# Reshaping a nanobody against adenylate kinase

Our target was adenylate kinase from Candidatus Amesbacteria, an enzyme that interconverts adenine nucleotides. The site was a mostly helical surface with a short loop, where charged side chains lay among aromatic and aliphatic ones.

Here is the target: MTYLVGGTPRAGKTALKKLLLGKYGIPGFCTDYLRDALGHEAPKFGIKKGMSDIEKSEILWPFFKGILNQRIKYYKDDLLVEGTNFLPRYLSEYKEKNDIKMVFLGYADLDPEEKLKQIRNNPGAEGEWTSDMSDSELRDLVDEFIKISKYYESECAKYGIKYFDTSKNFEDVIKQAADYLTGK

And here is the starting nanobody, our first lead: QVQLQESGGGLVQAGGSLRLSCAASGNLDRLLEMGWYRQAPGKEREFVAGIDRPGRTFYADSVKGRFTISRDNAKNTVYLQMNSLKPEDTAVYYCAVMMLLRPGSSDVETYWGQGTQVTVSS

Predicted structure:
């Protein structure tokens, strides 16, 4: 089974990945590493600084499609694949595949100031990439993350893909997402 | 920036067919998707069909197998062929074009047509 987890940074993809590993022994793979490797080592594919996650996702889809098709054809093991650059539109072609389950995580309804406080109070063992940002820079980033969360929520509804909003009751929502993915 | 001209609506008997068209003008270099939504009286607007920039097609479950979306890239025109129409397909049909607002932005803008009425009598 391939478990796909898309969504906004800091929406809970790492927490969900850790929960599936700890409870079910399902290993996880982060596609952000592939994105960054392609951007640094294969600039001919066009991933550049300053591109939005939507723009990067357009470039990355052929690589993700290749991974998914190979897993469907040749691999029987359980794997969680998570990343920032999945688009619901592209994943909609896979939602009826027997070997694939998918969710998106976001915080479309969260107040930007509240999210900024959450990030500062919980700088996170998963990623300290925000620790060097000023409050002004972090606020701009949070505003962008809320915009893309609203986009994911809307696109998931359009294509019948499950979206979980983690802005409230974070731990309970992550548990619900895990139960949805695993069929419990 | 993007302007949409819809045509092809009308009155048809159940089991009949209609073909909607939507011509888009303006700069479409940042196009994500063109498509059709519909809104019945007293209901929310719902997705019907879409075609993305590479030409992949997507359908709501309620119309799958009956409706076909297509695009003429030379005319920037999208078509919705509606076959085996049912009274529950009665709605105002809206053409939609979804665009990235600017380079490097995650802001997505949706441009809407004026709507065309489709009425299916029993």
């Amino acid at each position: 089974m391939t478990y796909l987890v898309g969504g906004t940074p800091r929406a809970g993809k790492t927490a969900l990945k850790k929960l599936l590993l700890g409870k079910y022994g399902i290993p996880g793979f982060c596609t952000d590493y592939l994105r960054d490797a392609l951007g640094h080592e294969a600039p001919k594919f066009g991933i550049k600084k300053g591109m939005s996650d939507i723009e990067k996702s357009e470039i990355l889809w052929p690589f993700f499609k290749g991974i998914l098709n190979q897993r469907i054809k040749y691999y029987k093991d359980d794997l969680l694949v998570e990343g920032t650059n999945f688009l619901p539109r592209y994943l909609s072609e896979y939602k009826e595949k027997n070997d694939i389950k998918m969710v998106f995580l976001g915080y479309a309804d969260l107040d930007p100031e509240e999210k900024l406080k959450q990030i500062r109070n919980n700088p996170g063992a998963e990623g300290e990439w925000t620790s060097d940002m000023s409050d002004s820079e972090l606020r701009d980033l949070v505003d962008e993350f809320i915009k893309i969360s609203k986009y994911y929520e809307s696109e998931c509804a359009k294509y019948g893909i499950k979206y979980f909003d983690t802005s409230k009751n974070f731990e309970d929502v992550i548990k619900q997402a895990a139960d949805y993915l695993t069929g419990k | 920036q993007v302007q949409l001209q819809e045509s092809g609506g009308g009155l048809v008997q159940a089991g009949g067919s209609l073909r909607l068209s939507c011509a888009a003008s303006g700069n479409l270099d940042r196009l994500l998707e063109m498509g059709w939504y519909r809104q019945a009286p007293g209901k929310e607007r719902e997705f019907v069909a879409g075609i993305d920039r590479p030409g992949r097609t997507f359908y709501a479950d309620s119309v799958k197998g009956r409706f076909t979306i297509s695009r003429d890239n030379a005319k920037n025109t999208v078509y919705l062929q509606m076959n085996s129409l049912k009274p529950e397909d009665t709605a105002v049909y809206y053409c939609a074009v979804m665009m990235l607002l600017r380079p490097g932005s995650s802001d997505v803008e949706t441009y809407w047509g004026q709507g065309t009425q489709v009425t299916v009598s029993s």

Every structure and outcome came from computational prediction, with no experimental check. Residues are numbered sequentially along each chain, not by an antibody scheme. All substitutions were in the nanobody, and each mutant was built on the current lead and compared with it.

## 1. Gly104Tyr and Val108His

We began in CDR3 with Gly104Tyr and Val108His, which left predicted binding about the same. Gly104's backbone had hydrogen-bonded to target Glu55, whereas tyrosine rested against target Gly50. Histidine, like valine, lay against target Tyr151. CDR2 picked up contacts too, but without net benefit, so neither substitution was kept.

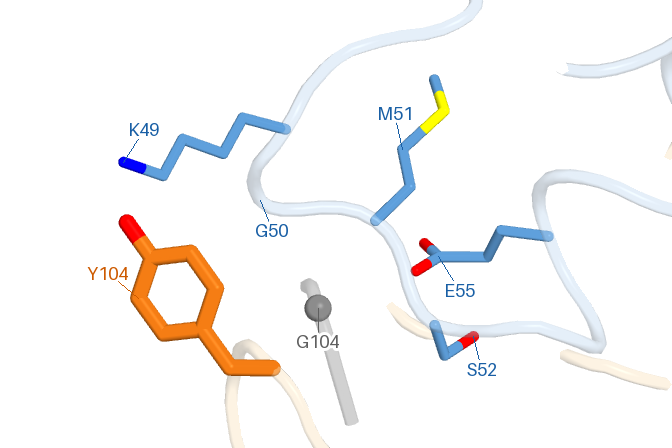
Gly104Tyr near target Gly50 and Glu55, with the old side chain in gray, the new in orange and target residues in blue. Here and below, any dashes link polar atoms that lie close in one sampled model; only those that persist from model to model count as bonds in the text.

## 2. Phe58Asp

Phe58Asp, in CDR2, was predicted to diminish binding sharply. The ring had rested on target Arg89 and Tyr159, and with aspartate the nanobody could not be placed reliably. An acid might seem suited to a nearby arginine, but a broad nonpolar face apparently mattered more.

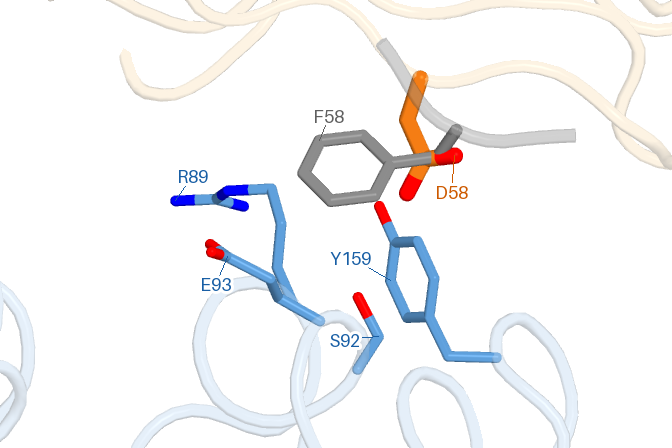
Phe58Asp beside target Arg89 and Tyr159.

## 3. Leu100Arg

In CDR3, Leu100Arg was computed to be highly unfavorable. Leucine had nestled against target Ile54 and Glu55, and no convincing complex emerged with arginine. Despite the neighboring glutamate, this spot probably suited a compact hydrophobic group.

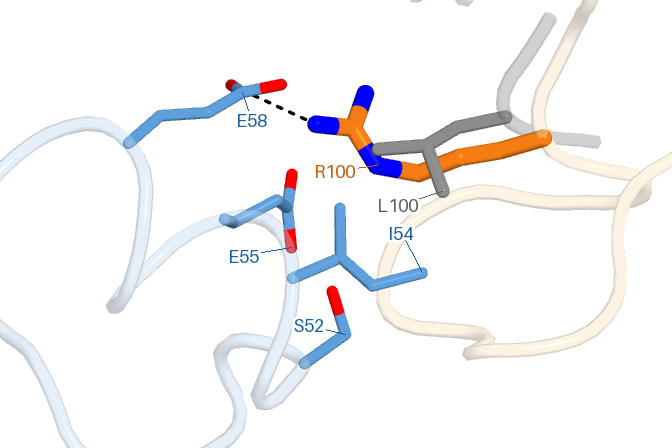
Leu100Arg beside target Ile54 and Glu55.

## 4. Leu32Asn and Val108Leu

Pairing Leu32Asn in CDR1 with Val108Leu in CDR3 was predicted to diminish binding greatly. Leu32 had only grazed target Ile54, Glu58, Arg89 and Tyr151, while Val108 leaned on that same tyrosine. The mutant's placement was uncertain, and either added polarity or added bulk could have been responsible.

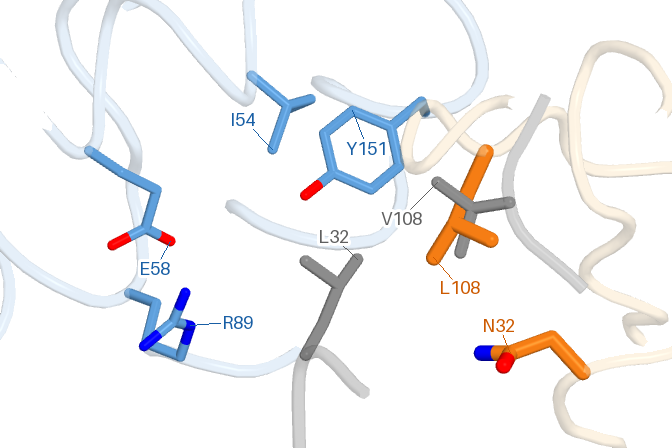
Val108Leu and Leu32Asn with target Ile54, Arg89 and Tyr151.

## 5. Glu33Asp, Arg56Leu and Met98Trp

Glu33Asp, Arg56Leu and Met98Trp, one in each CDR, were together computed to be very unfavorable. Glu33 had formed a salt bridge with target Lys158, Arg56 had formed another with target Glu93, and Met98 had touched target Tyr151. No dependable structure resulted, and the three effects could not be separated.

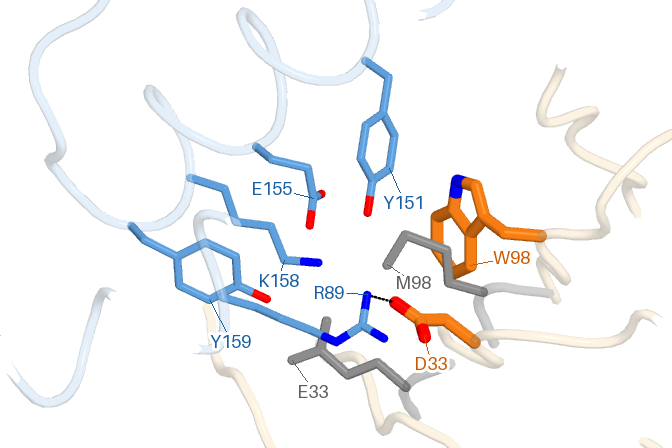
Glu33Asp and Met98Trp near target Tyr151, Lys158 and Tyr159.

## 6. Asp52Ile, Arg53Thr and Val108Trp

Next came Asp52Ile and Arg53Thr in CDR2 with Val108Trp in CDR3, a combination predicted to diminish binding severely. Asp52 had made a salt bridge to target Arg89, while the nanobody's Arg53 had no consistent partner. Losing that bridge was a plausible cause, though the mutant gave no trustworthy complex to inspect.

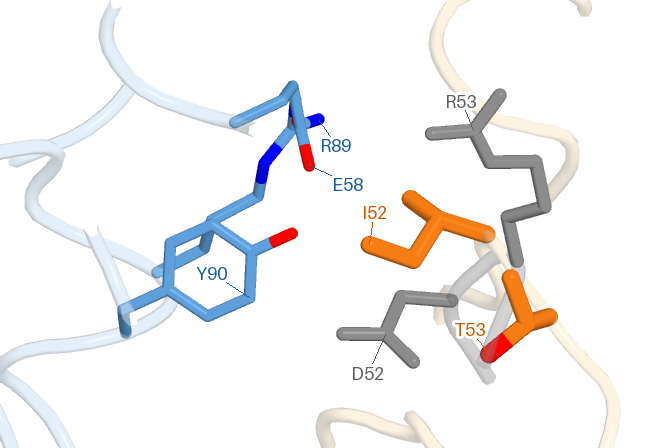
Asp52Ile and Arg53Thr near target Glu58, Arg89 and Tyr90.

## 7. Asp52Lys

On its own, Asp52Lys was computed to be strongly unfavorable. It put a positive charge where aspartate had paired with target Arg89, and the nanobody found no clear placement. Attraction had probably turned into repulsion.

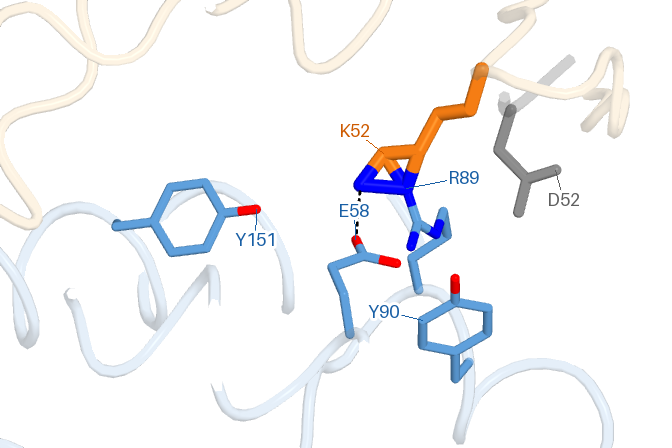
Asp52Lys beside target Arg89 and Tyr90.

## 8. Leu100Ala and Ser105Gly

Trimming CDR3 with Leu100Ala and Ser105Gly was predicted to diminish binding steeply, leaving the starting design as the current lead. The complex became uncertain. Alanine may have been too short to cover target Ile54 and Glu55, and glycine may have loosened the backbone that had hydrogen-bonded to target Ser52.

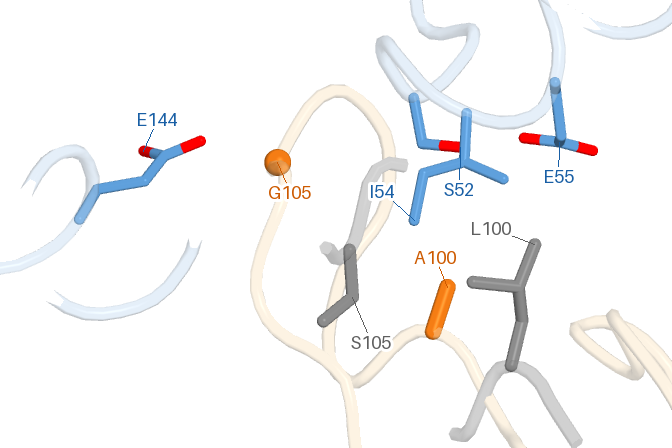
Ser105Gly and Leu100Ala with target Ser52, Ile54 and Glu55.

## 9. Ser105His

Ser105His, in CDR3, was predicted to boost binding, and this mutant became the current lead. Serine's backbone bond to target Ser52 gave way to a histidine that lay against target Glu144 and hydrogen-bonded to it.

Other contacts shifted too. The nanobody's Ser106 gave up a hydrogen bond to target Glu144 and reached target Ile54 and the backbone of Asp53, while the nanobody's Glu33 and Gly104 lost hydrogen bonds. The benefit may therefore have come from the loop resettling as well as from histidine's own contacts.

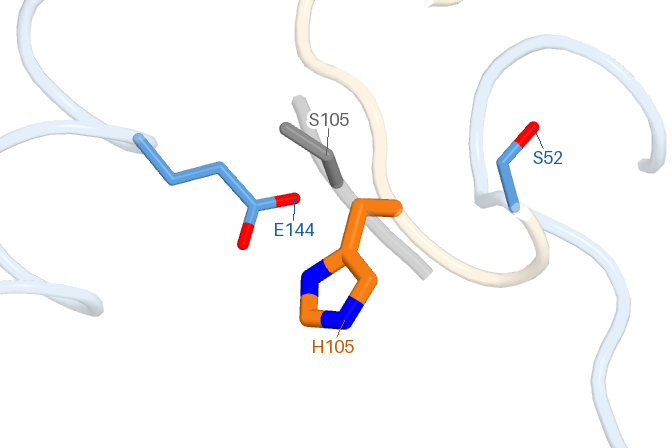
Ser105His near target Ser52 and Glu144, with the old nanobody overlaid on the new pose.

## 10. Leu32Phe, Glu33Tyr and Ser106Asn

Leu32Phe and Glu33Tyr in CDR1, with Ser106Asn in CDR3, were computed to be favorable, and all were carried forward. Phenylalanine kept leucine's contact with target Ile54 and extended to target Tyr151. Tyrosine settled against target Arg89, giving up glutamate's salt bridge to target Lys158 but removing a negative charge near target Glu155.

Asparagine, whose amide can donate and accept hydrogen bonds, kept the bond to target Asp53's backbone and added bonds to that residue's side chain and the backbone of target Ile54. The nanobody's Glu109 also gained a salt bridge to target Lys147. No single substitution could claim the credit.

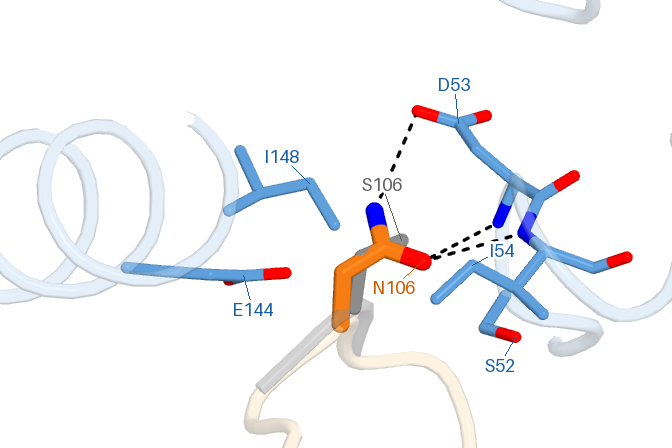
Ser106Asn among target Asp53, Ile54, Glu144 and Ile148.

## 11. Arg56Tyr and Asp107Ile

Together, Arg56Tyr in CDR2 and Asp107Ile in CDR3 were predicted to boost binding, and both joined the current lead. Tyrosine lost arginine's hydrogen bonds but stayed against target Trp61 and Tyr90, natural neighbors for a ring. Isoleucine touched target Glu144, where aspartate had brought like charges together.

Elsewhere, the nanobody's Tyr33 gained a hydrogen bond to target Tyr159, while salt bridges to target Asp140 and Lys147 disappeared. Aromatic packing and reduced repulsion plausibly outweighed those losses.

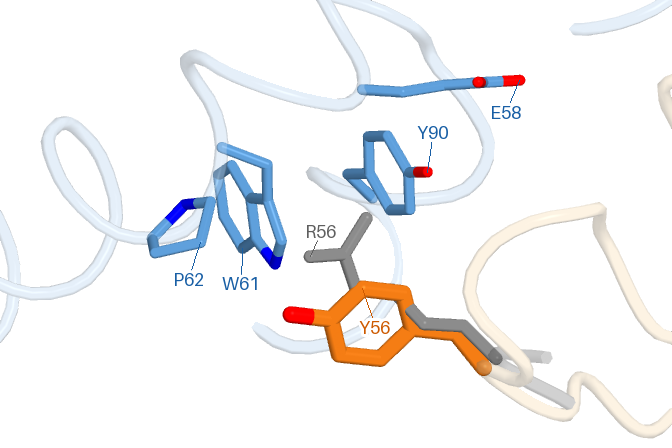
Arg56Tyr beside target Trp61 and Tyr90.

## 12. Phe32Tyr, Phe58Gln and Met98Tyr

Spanning all three CDRs, Phe32Tyr, Phe58Gln and Met98Tyr were computed to be highly unfavorable. Tyr32 added a hydrogen bond to target Arg89, and Tyr98 added one to target Lys158. However, position 32 lost target Tyr151, position 58 lost target Tyr90, and the nanobody's Asn106 lost a bond to target Asp53. The new hydrogen bonds apparently could not compensate.

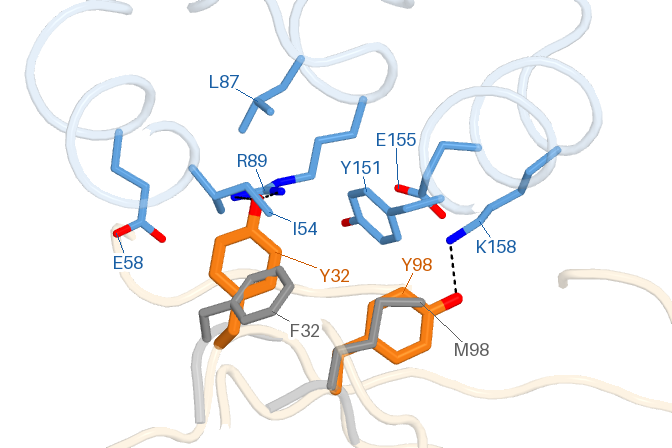
Phe32Tyr and Met98Tyr near target Arg89, Tyr151 and Lys158.

## 13. Met98Gln and His105Ser

Met98Gln and His105Ser, both in CDR3, were computed to be roughly neutral and were not retained. Glutamine, like methionine, merely brushed target Tyr151, Glu155 and Lys158. Serine lost histidine's hold on target Glu144, while the nanobody's Asn106 gained contact with target Ser52. So histidine, helpful earlier, seemed dispensable in this setting.

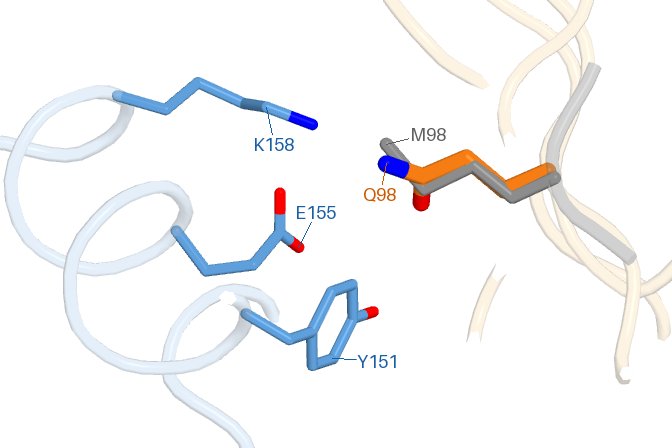
Met98Gln near target Tyr151, Glu155 and Lys158.

## 14. Asp52Pro and Leu100Met

The mutant carrying Asp52Pro in CDR2 and Leu100Met in CDR3 was predicted to diminish binding drastically. No reliable arrangement emerged. Proline could supply neither aspartate's salt bridge to target Arg89 nor its hydrogen bond to target Tyr90, although methionine might also have fitted poorly against target Ile54 and Glu55.

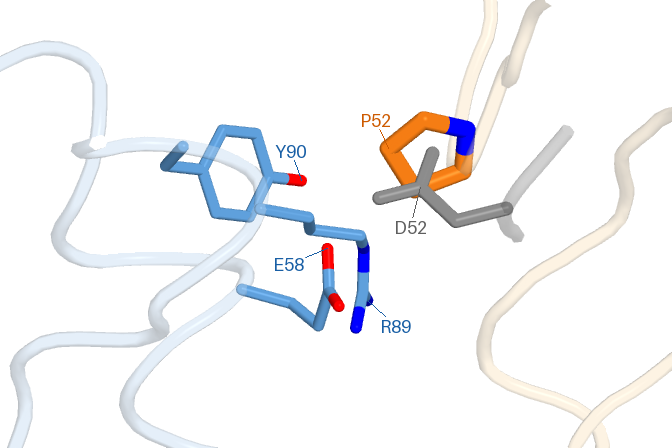
Asp52Pro beside target Arg89 and Tyr90.

## 15. Phe58Ile and Asn106Tyr

Combining Phe58Ile in CDR2 with Asn106Tyr in CDR3 was computed to be very unfavorable, and the nanobody's position became doubtful. One substitution removed the ring lying against target Arg89, Tyr90 and Tyr159. The other replaced the small amide bonded to target Asp53 and Ile54 with a bulky ring. Either could have done the damage.

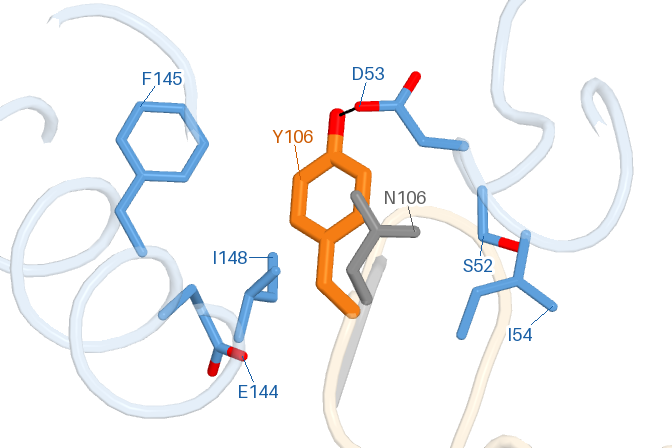
Asn106Tyr among target Asp53, Ile54 and Ile148.

## 16. Phe58Val

Phe58Val alone was predicted to diminish binding greatly and was discarded. Valine still touched target Arg89 and Tyr159 but no longer reached target Tyr90. Hydrophobicity alone seemed insufficient at this CDR2 position without the ring's breadth.

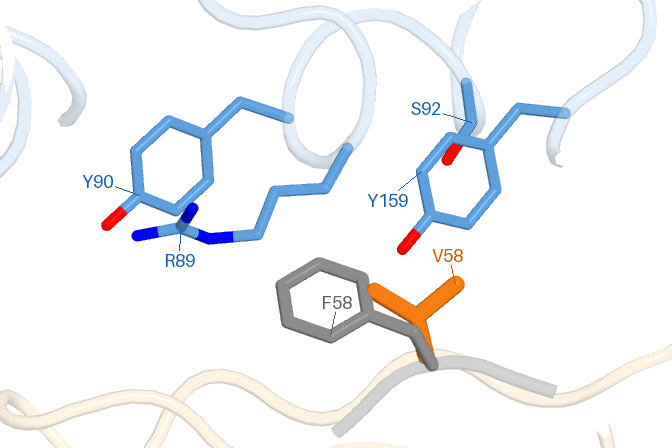
Phe58Val beside target Arg89, Tyr90 and Tyr159.

## What this target wanted

The best design was mutant 11: QVQLQESGGGLVQAGGSLRLSCAASGNLDRLFYMGWYRQAPGKEREFVAGIDRPGYTFYADSVKGRFTISRDNAKNTVYLQMNSLKPEDTAVYYCAVMMLLRPGHNIVETYWGQGTQVTVSS

It carried Leu32Phe, Glu33Tyr, Arg56Tyr, Ser105His, Ser106Asn and Asp107Ile. Together they were predicted to boost binding greatly over the start, with a confidently modelled interface.

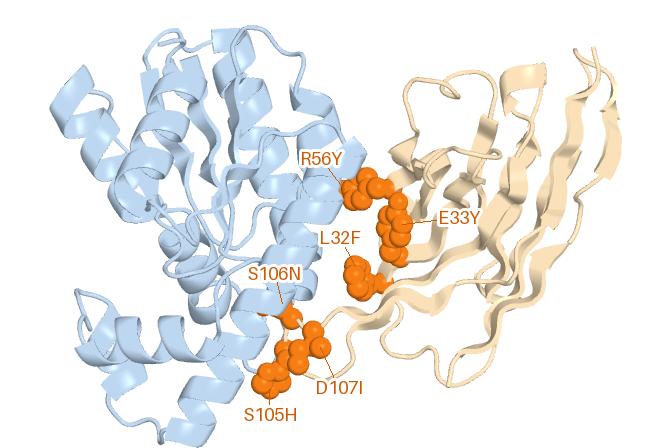
The final complex, with the target in pale blue, the nanobody in pale orange and the substituted side chains as orange spheres.

So what did the predictions favor? The clearest preferences were for an acid at nanobody position 52 facing target Arg89, phenylalanine at 58 spanning target Arg89, Tyr90 and Tyr159, and leucine at 100 against target Ile54 and Glu55. The framework's Tyr37 and Phe47, never varied, met the target around Lys158.

Around that core, the predictions favored aromatic rings at nanobody positions 32, 33 and 56, a small amide at 106, and a nonpolar residue at 107 beside target Glu144, though these were tested only in combination. Histidine at 105 helped in a way that seemed to depend on context.

They disfavored reversing the charge at 52, adding a positive charge at 100, and shrinking the ring at 58. Extra hydrogen bonds did not guarantee a better design when existing packing was lost.